# Reading an Interface Built Around Two Tryptophans

## The site and the starting design

Two neighbouring tryptophans, side by side on a helix, are the most distinctive feature of this site. They belong to a DUF4287 domain-containing protein from Phycisphaerae, and the binder is a small protein of 69 residues. Every structure and every effect on binding described here was computed by a structure prediction model; none was measured in a laboratory.

Target sequence: MPQVKSRSESRISDAAVVRATGWTWDHWFRLLDARCATALTHREIVELVAEMTPRTSGWWQQMITVQYEQARGLRAPHERPDGFEISASKTVRVPVDRLYRAWSRRQTRDAWLPEPALDVRKAKKERSMRIAWPDGRTNVDVHFYATGDEKSRVSVQHGRLDDAEEAEACKRYWRERLASLKERLEG

Starting binder sequence: MSEIQKKLMKRVLRLMAERGGFPDSEIEFAVEYFKHREDKPEEYWESLAKLDDDELLDWMSEQYRYHFR

This is the structural model for those sequences.
């Protein structure tokens, strides 16, 4: 099972980045250091990389930024700029309106999610919900996708987590809850 | 790419197509991830291959969100 922690030795080869950009990792890191990039935000570094190599894909521009941040201790593995975040999703053989109601209607939600009161800050019917989590600190973004007449998908992003251990526990929590949701809706 | 890596890529892409509800940018990211992570040892890919289909897709979404804002 891949973990939120990455191994310091595992990264894309110099051959690959040279093929894509013309420069080795060491060369990239020296260029970014020369521009004082350790003092910049993730977004600012991405913009700087994009200026230096405008013809490469956005994937490479993001990857160069992430590799630099890791090399300079600015980002732990799987840490987003605003904290740790996990993803969990489930495809369910019901229409999206039934899937959404299992989240939006308290009586239906109580059957699978043991959170007695959710603070739903924003909702777009059958499309999304933004939830301030009961811990008073973390946030949950939920997205709903109609993928067929009797098929839909829900995607959960739980963010602003403090560390990798909390992220792993949160991922296990949502995996279990979404499996229960699927069983309830399909059974 | 190694054989297990190719099989895993095909499995991920097939699942994304069958399930639906993935943005085009996440699908493109998945292709690029498998193409460019030659640094990962075979045991890394073997561990991912043991994941069930839901866990595997969640792992890909986590890689996407980590790398691609």
């Amino acid at each position: 099972m891949p973990q939120v922690k990455s191994r310091s030795e595992s990264r894309i080869s110099d051959a690959a980045v040279v093929r894509a950009t013309g420069w080795t990792w060491d060369h990239w890191f020296r260029l970014l250091d020369a521009r004082c990039a350790t003092a910049l935000t993730h977004r600012e570094i991405v913009e700087l990389v994009a200026e230096m190599t405008p013809r490469t894909s956005g994937w490479w521009q993001q990857m160069i930024t992430v590799q630099y941040e890791q090399a300079r201790g600015l980002r732990a593995p799987h840490e987003r700029p605003d904290g740790f975040e996990i993803s969990a999703s489930k495809t369910v053989r019901v229409p999206v309106d039934r899937l959404y109601r299992a989240w939006s209607r308290r009586q239906t939600r109580d059957a699978w999610l043991p959170e007695p009161a959710l603070d739903v800050r924003k909702a777009k019917k059958e499309r999304s919900m933004r939830i301030a989590w009961p811990d008073g600190r973390t946030n949950v973004d939920v997205h709903f996708y109609a993928t067929g007449d009797e098929k839909s998908r829900v995607s959960v992003q739980h963010g602003r987590l403090d560390d990798a251990e909390e992220a792993e526990a949160c991922k296990r929590y949502w995996r279990e809850r979404l499996a229960s949701l699927k069983e309830r809706l399909e059974g | 790419m190694s054989e297990i890596q190719k099989k895993l890529m095909k499995r991920v892409l097939r699942l994304m197509a069958e399930r639906g509800g993935f943005p085009d940018s996440e699908i493109e990211f998945a292709v690029e991830y498998f193409k460019h992570r030659e640094d990962k040892p075979e045991e890394y890919w073997e561990s991912l291959a043991k994941l069930d289909d839901d866990e595997l897709l969640d792992w890909m979404s986590e890689q996407y969100r980590y790398h691609f804002r």

The tryptophans are the target's Trp59 and Trp60. Beside them runs a strand, from Glu85 to Thr91, that offers both charge and exposed backbone. Basic residues flank it, among them Lys90, Arg153 and Lys171, and a loop from Ser10 to Ser13 forms another edge. In the starting model, the binder's helix 2 covers the tryptophans, its helix 4 lies along the strand, and the loop after helix 2 meets the target's Ser10 loop.

## Helix 4 on the strand, helix 2 on the tryptophans

The first variant was Asp54Asn, on the binder's helix 4. Asp54 packed against the target's Lys90 and formed a salt bridge with it. Computed binding was essentially unchanged, so the starting design remained the best design so far. Asn54 gave up the salt bridge but hydrogen-bonded to the backbone of Ser89, which may have made up for the loss.

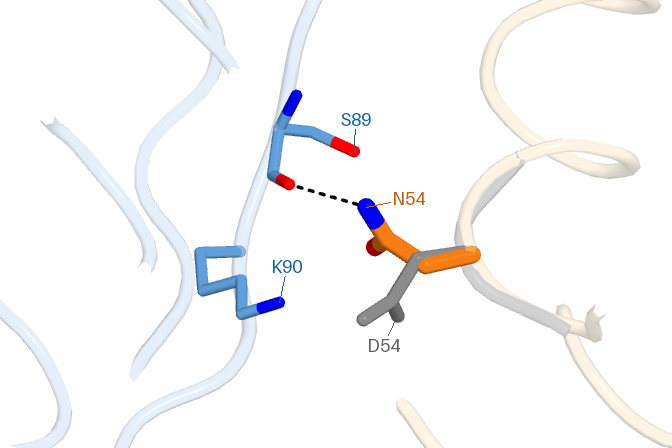
Close-up of Asp54Asn, with the old side chain in gray, the new one in orange and the target's Ser89 and Lys90 in blue. Only one of the repeated predictions is pictured each time, with dashes for its possible hydrogen bonds; the text counts only contacts that most of the models share.

Next came Glu32Tyr/Asp54Tyr, again on the starting design. Glu32, on helix 2, packed on the target's Trp59, while Asp54 paired with Lys90. The calculation strongly disfavored the double variant, and the starting design stayed in place. No reliable pose was predicted, so the new contacts are unknown. Asparagine had also lacked the charge at position 54, so its loss alone explains little; the bulk of tyrosine at either position may matter more.

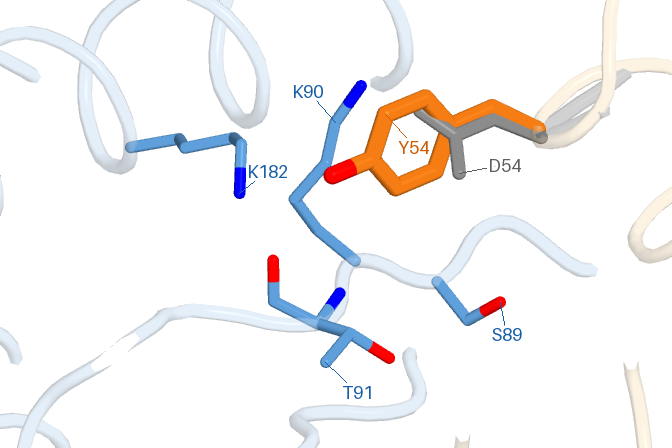
Close-up of Asp54Tyr, laid onto the earlier design's pose, with the target's Ser89, Lys90, Thr91 and Lys182.

His36Leu/Arg65Gln changed both helices. His36 packed on the target's two tryptophans; Arg65 formed a salt bridge with Glu85, packed on Gln157 and made a backbone hydrogen bond to Arg80. Computed binding went down sharply, leaving the starting design as the best. Leu36 still covered both tryptophans and also reached Ile12 and Ala16, but Gln65 only grazed Arg80. The pose shifted, and the binder's Asp39 lost its contacts with Ser10 and Arg11. The missing charge pair with Glu85 may have contributed, though the two mutations were not separated.

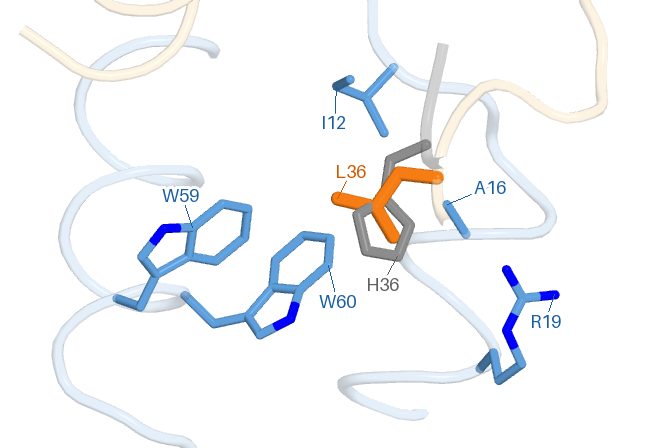
Close-up of His36Leu, with the target's Ile12, Ala16, Arg19, Trp59 and Trp60.

In Glu62Gln/Arg65Glu, both mutations fell on helix 4. Glu62 formed a salt bridge with the target's Lys171 and hydrogen-bonded to the backbone of Ser87; Arg65 held Glu85. This pair, too, was heavily disfavored by the calculation, and the starting design was kept. The model gave no dependable pose. On charge alone, Gln62 could not pair with Lys171, and Glu65 would bring a negative charge toward the negative Glu85, but the share of each is unknown.

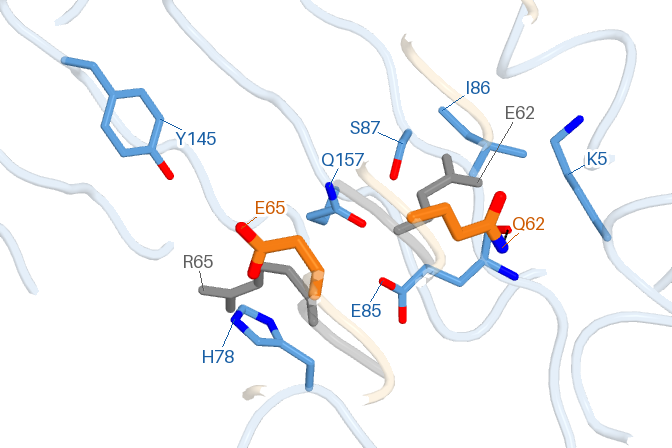
Close-up of Arg65Glu and Glu62Gln, with the target's Lys5, His78, Glu85, Ile86, Ser87, Tyr145 and Gln157.

## The aromatic contact and the acidic loop

Phe29Leu tested a single helix 2 residue that packed on the target's Trp59. Computed binding went down, clearly but not drastically, so the starting design still led. Leu29 kept contact with Trp59, which suggests that a smaller, non-aromatic side chain makes a poorer partner for the tryptophan's broad face.

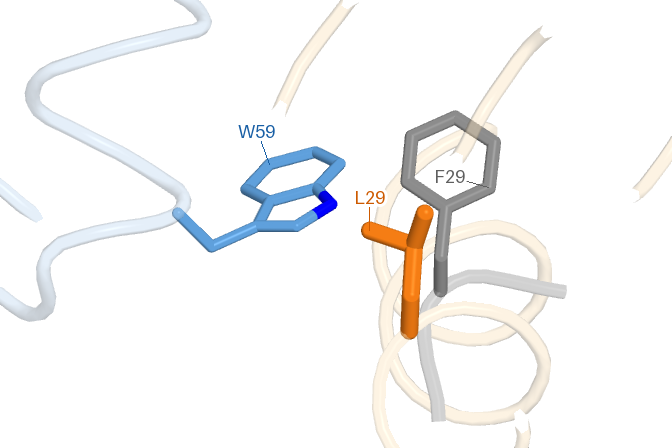
Close-up of Phe29Leu, with the target's Trp59.

Glu38Asn/Glu62Phe joined the loop after helix 2 to helix 4. Glu38 made only light contact with the target's Ser13, Ala16 and Arg19, whereas Glu62 held Lys171 and Ser87. The calculation disfavored the variant by a wide margin, and the starting design was retained. Its pose could not be predicted with confidence. Phenylalanine cannot form a salt bridge with Lys171, a likely cost, although Glu38Asn may also have played a part.

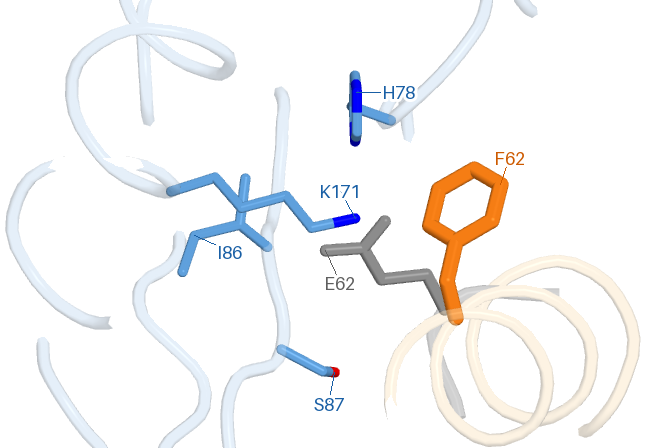
Close-up of Glu62Phe, with the target's His78, Ile86, Ser87 and Lys171.

Gln63Leu/Arg65Gln returned to helix 4. Gln63 lay lightly against the target's His78, and Arg65 made its usual contacts with Glu85, Gln157 and Arg80. Predicted binding fell far below that of the starting design, which therefore stood. Leu63 packed on Glu9, and Gln65 kept the backbone hydrogen bond to Arg80 but not the salt bridge with Glu85. That lost charge pair is again a plausible cost, not an isolated one.

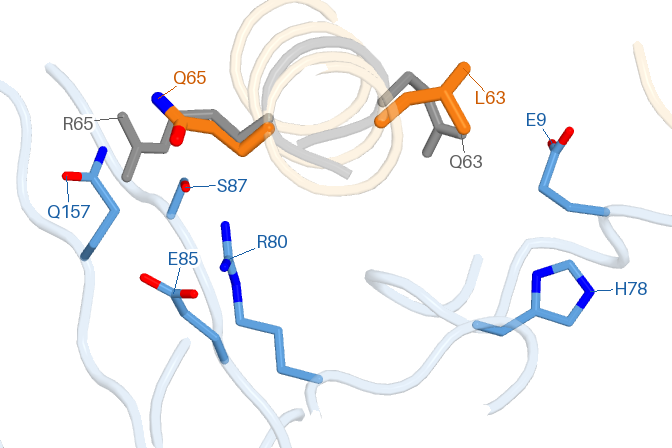
Close-up of Arg65Gln and Gln63Leu, with the target's Glu9, His78, Arg80, Glu85, Ser87 and Gln157.

In Asp39Ser/Ser61Glu, the first mutation sat in the loop after helix 2. Asp39 hydrogen-bonded to the target's Ser10 and to the backbone of Arg11, and packed on Arg11 and Ile12. Ser61, on helix 4, was only near Ser87 and Arg153. The calculation came out strongly against the change, so the starting design continued as the best. With no trustworthy pose, the contacts cannot settle the cause; serine's smaller, uncharged side chain may have been a weaker match for this loop.

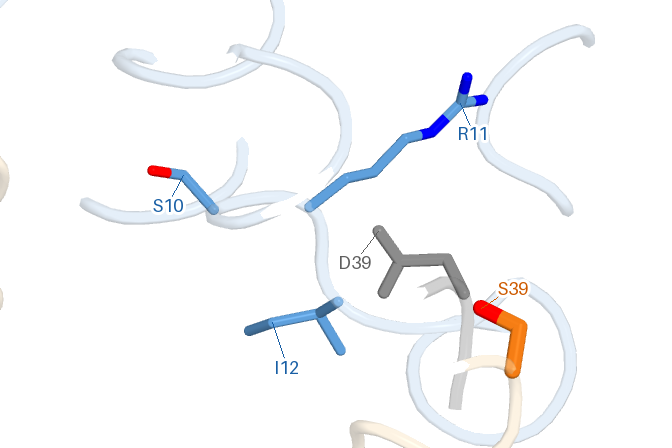
Close-up of Asp39Ser, with the target's Ser10, Arg11 and Ile12.

## The middle of helix 4

Glu62Arg examined position 62 alone, replacing the residue that bridged to the target's Lys171 and hydrogen-bonded to the backbone of Ser87. It was strongly disfavored by the calculation, and the starting design was left unchanged. Arg62 sat close to Lys171, positive beside positive, and both former bonds were gone. Repulsion in place of attraction is the likely reason.

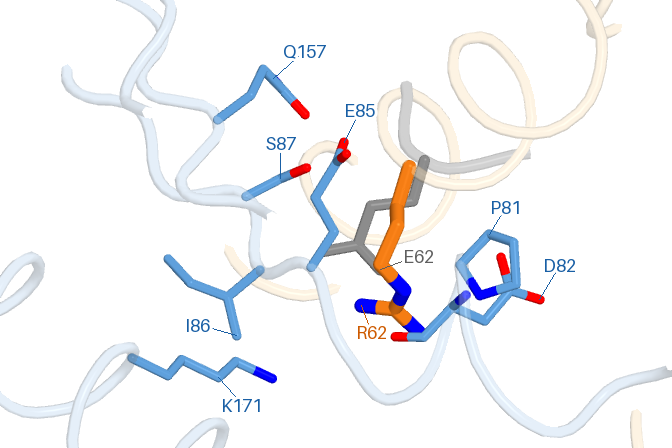
Close-up of Glu62Arg, with the target's Pro81, Asp82, Glu85, Ile86, Ser87, Gln157 and Lys171.

Glu38Thr/Arg65Tyr paired the lightly placed Glu38 with Arg65, the partner of the target's Glu85. Computed binding went down, a plain loss rather than an extreme one, and the starting design kept its place. Thr38 barely reached Arg19, Tyr65 made only slight contact with Glu85, Ser87 and Gln157, and the pose shifted. Tyrosine has no positive charge to offer Glu85, which may explain part of the result.

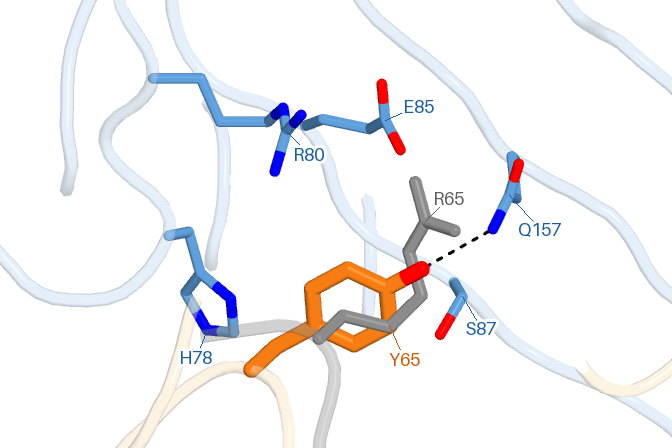
Close-up of Arg65Tyr, with the target's His78, Arg80, Glu85, Ser87 and Gln157.

Asp58Met replaced a helix 4 residue that packed on the target's Ser87 and Ala88 and hydrogen-bonded to both the side chain and the backbone of Ser89. The calculation disfavored it strongly, so the starting design was still the one to build on. No firm pose emerged, but methionine's nonpolar side chain cannot replace those hydrogen bonds, a probable cause of the loss.

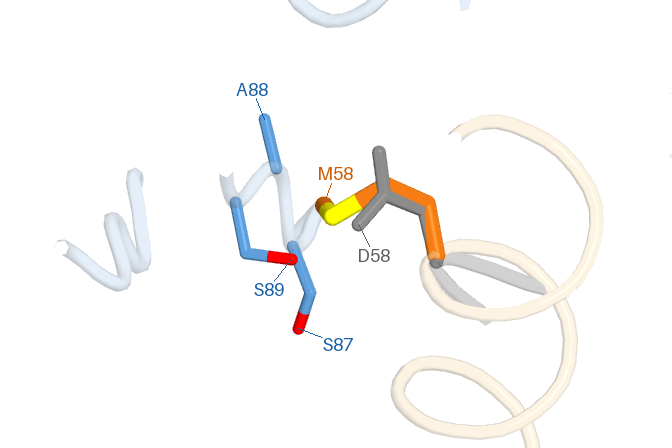
Close-up of Asp58Met, laid onto the earlier design's pose, with the target's Ser87, Ala88 and Ser89.

## The loop before helix 2 and the end of the chain

Gly20Pro changed the loop before helix 2, where Gly20 only brushed the target's Thr147 and Arg153. The calculation favored it, and this variant became the best design so far. Pro20 packed on Tyr145 and Thr147, and the binder's Asp54 gained a salt bridge with Arg153. Proline's added nonpolar surface probably helped, since glycine has no side chain to pack.

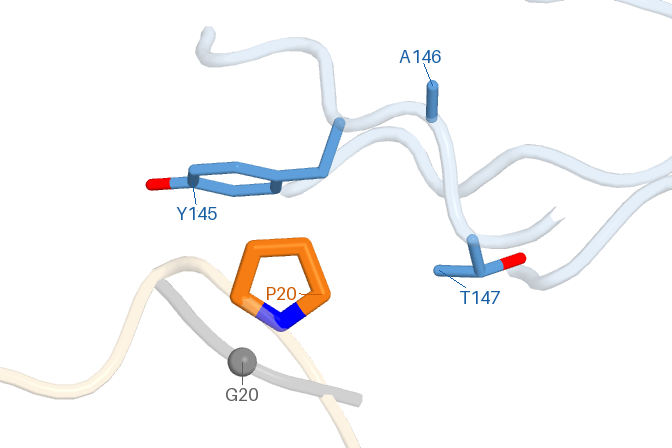
Close-up of Gly20Pro, with the old binder laid onto the new pose and the target's Tyr145, Ala146 and Thr147.

Built on that design, Pro20Asp/Tyr66Met altered the new proline and a helix 4 tyrosine that packed on the target's His78 and made a backbone hydrogen bond to Arg75. Computed binding dropped steeply, and the Pro20 design was kept. Asp20 touched Tyr145, Ala146 and Arg153 only lightly, while Met66 retained the listed contacts of Tyr66. Lost nonpolar packing at position 20 is a reasonable suspect, but the pair does not isolate it.

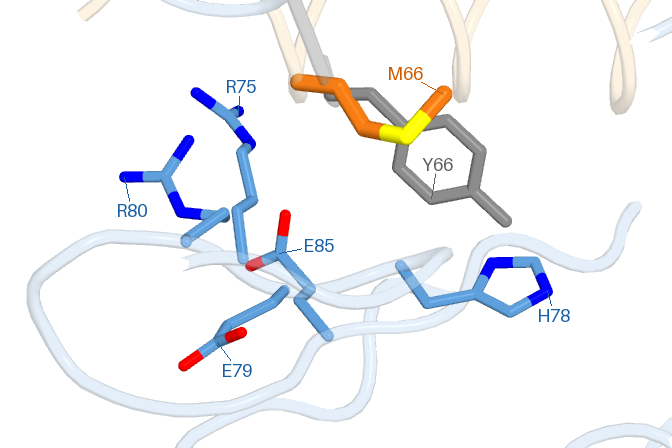
Close-up of Tyr66Met, with the target's Arg75, His78, Glu79, Arg80 and Glu85.

Glu38Asp/Arg69Lys also started from the Pro20 design. Glu38 had no steady contact there, and Arg69, at the end of the chain, barely met the target's Arg80. The calculation favored the pair, which became the new best. Asp38 hydrogen-bonded to both the side chain and the backbone of Ser13, and Lys69 packed on His42 and Pro81. The shorter acid may simply fit better beside Ser13, though the gain cannot be divided between the two mutations.

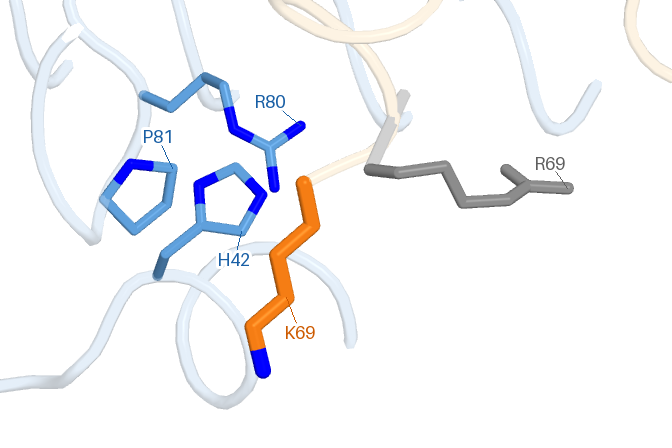
Close-up of Arg69Lys, with the target's His42, Arg80 and Pro81.

Ser61Thr/Lys69Pro was then made on this newest design. Ser61 lay lightly against the target's Ser87, and Lys69 packed on His42 and Pro81. Computed binding went up again, and the variant took over as the best design so far. Thr61 now packed on Ser87, and Pro69 kept both of its predecessor's contacts. Threonine's extra methyl group may account for some of the gain; the contacts do not show how much came from proline.

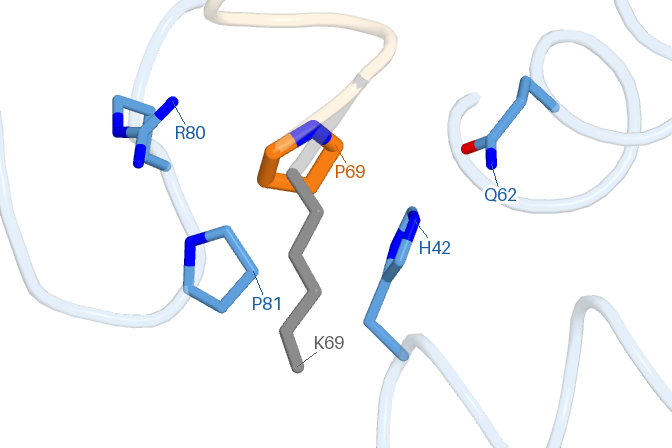
Close-up of Lys69Pro, with the target's His42, Gln62, Arg80 and Pro81.

This last variant is the overall best, strongly favored over the starting design by the calculation. It differs from the start by Gly20Pro, Glu38Asp, Ser61Thr and Arg69Pro.

Final binder sequence: MSEIQKKLMKRVLRLMAERPGFPDSEIEFAVEYFKHRDDKPEEYWESLAKLDDDELLDWMTEQYRYHFP

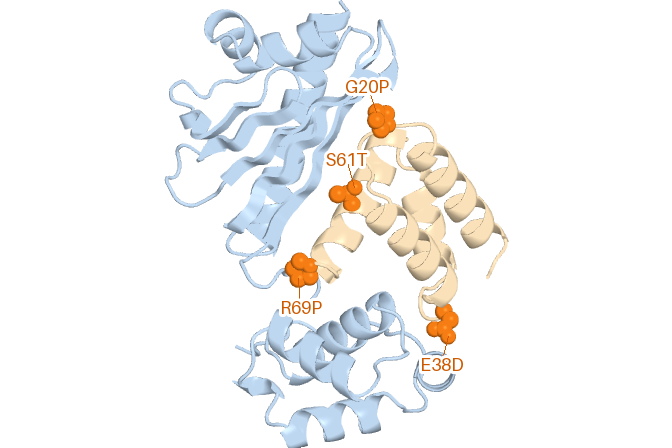
The whole final complex, with the target in pale blue, the binder in pale orange and the side chains that differ from the start as orange spheres.

## What this target wants from a binder

The predictions favor an aromatic residue at binder position 29, where phenylalanine meets the target's Trp59 and leucine did less well. Along helix 4, they favor acids at positions 58 and 62: Asp58 for Ser89, and Glu62 for Lys171 and the backbone of Ser87. A positive charge at 62 is best avoided. Arg65 appears to matter for Glu85, since glutamine, glutamate and tyrosine all accompanied losses, but never as lone mutations. Position 54 is more forgiving, accepting asparagine as readily as aspartate.

In the loops, the predictions favor proline at position 20, against Tyr145 and Thr147. Aspartates at 38 and 39 suit the Ser10 to Ser13 loop, though the evidence for both comes from paired mutations. The same caution applies to Thr61 beside Ser87 and to a compact Pro69 against His42 and Pro81. The effects of changing Glu32, His36, Gln63 or Tyr66 alone remain open. Overall, the predictions favor matching the target's charges and exposed backbone with polar partners, keeping aromatic cover on Trp59, and filling lightly touched edges with small side chains that pack.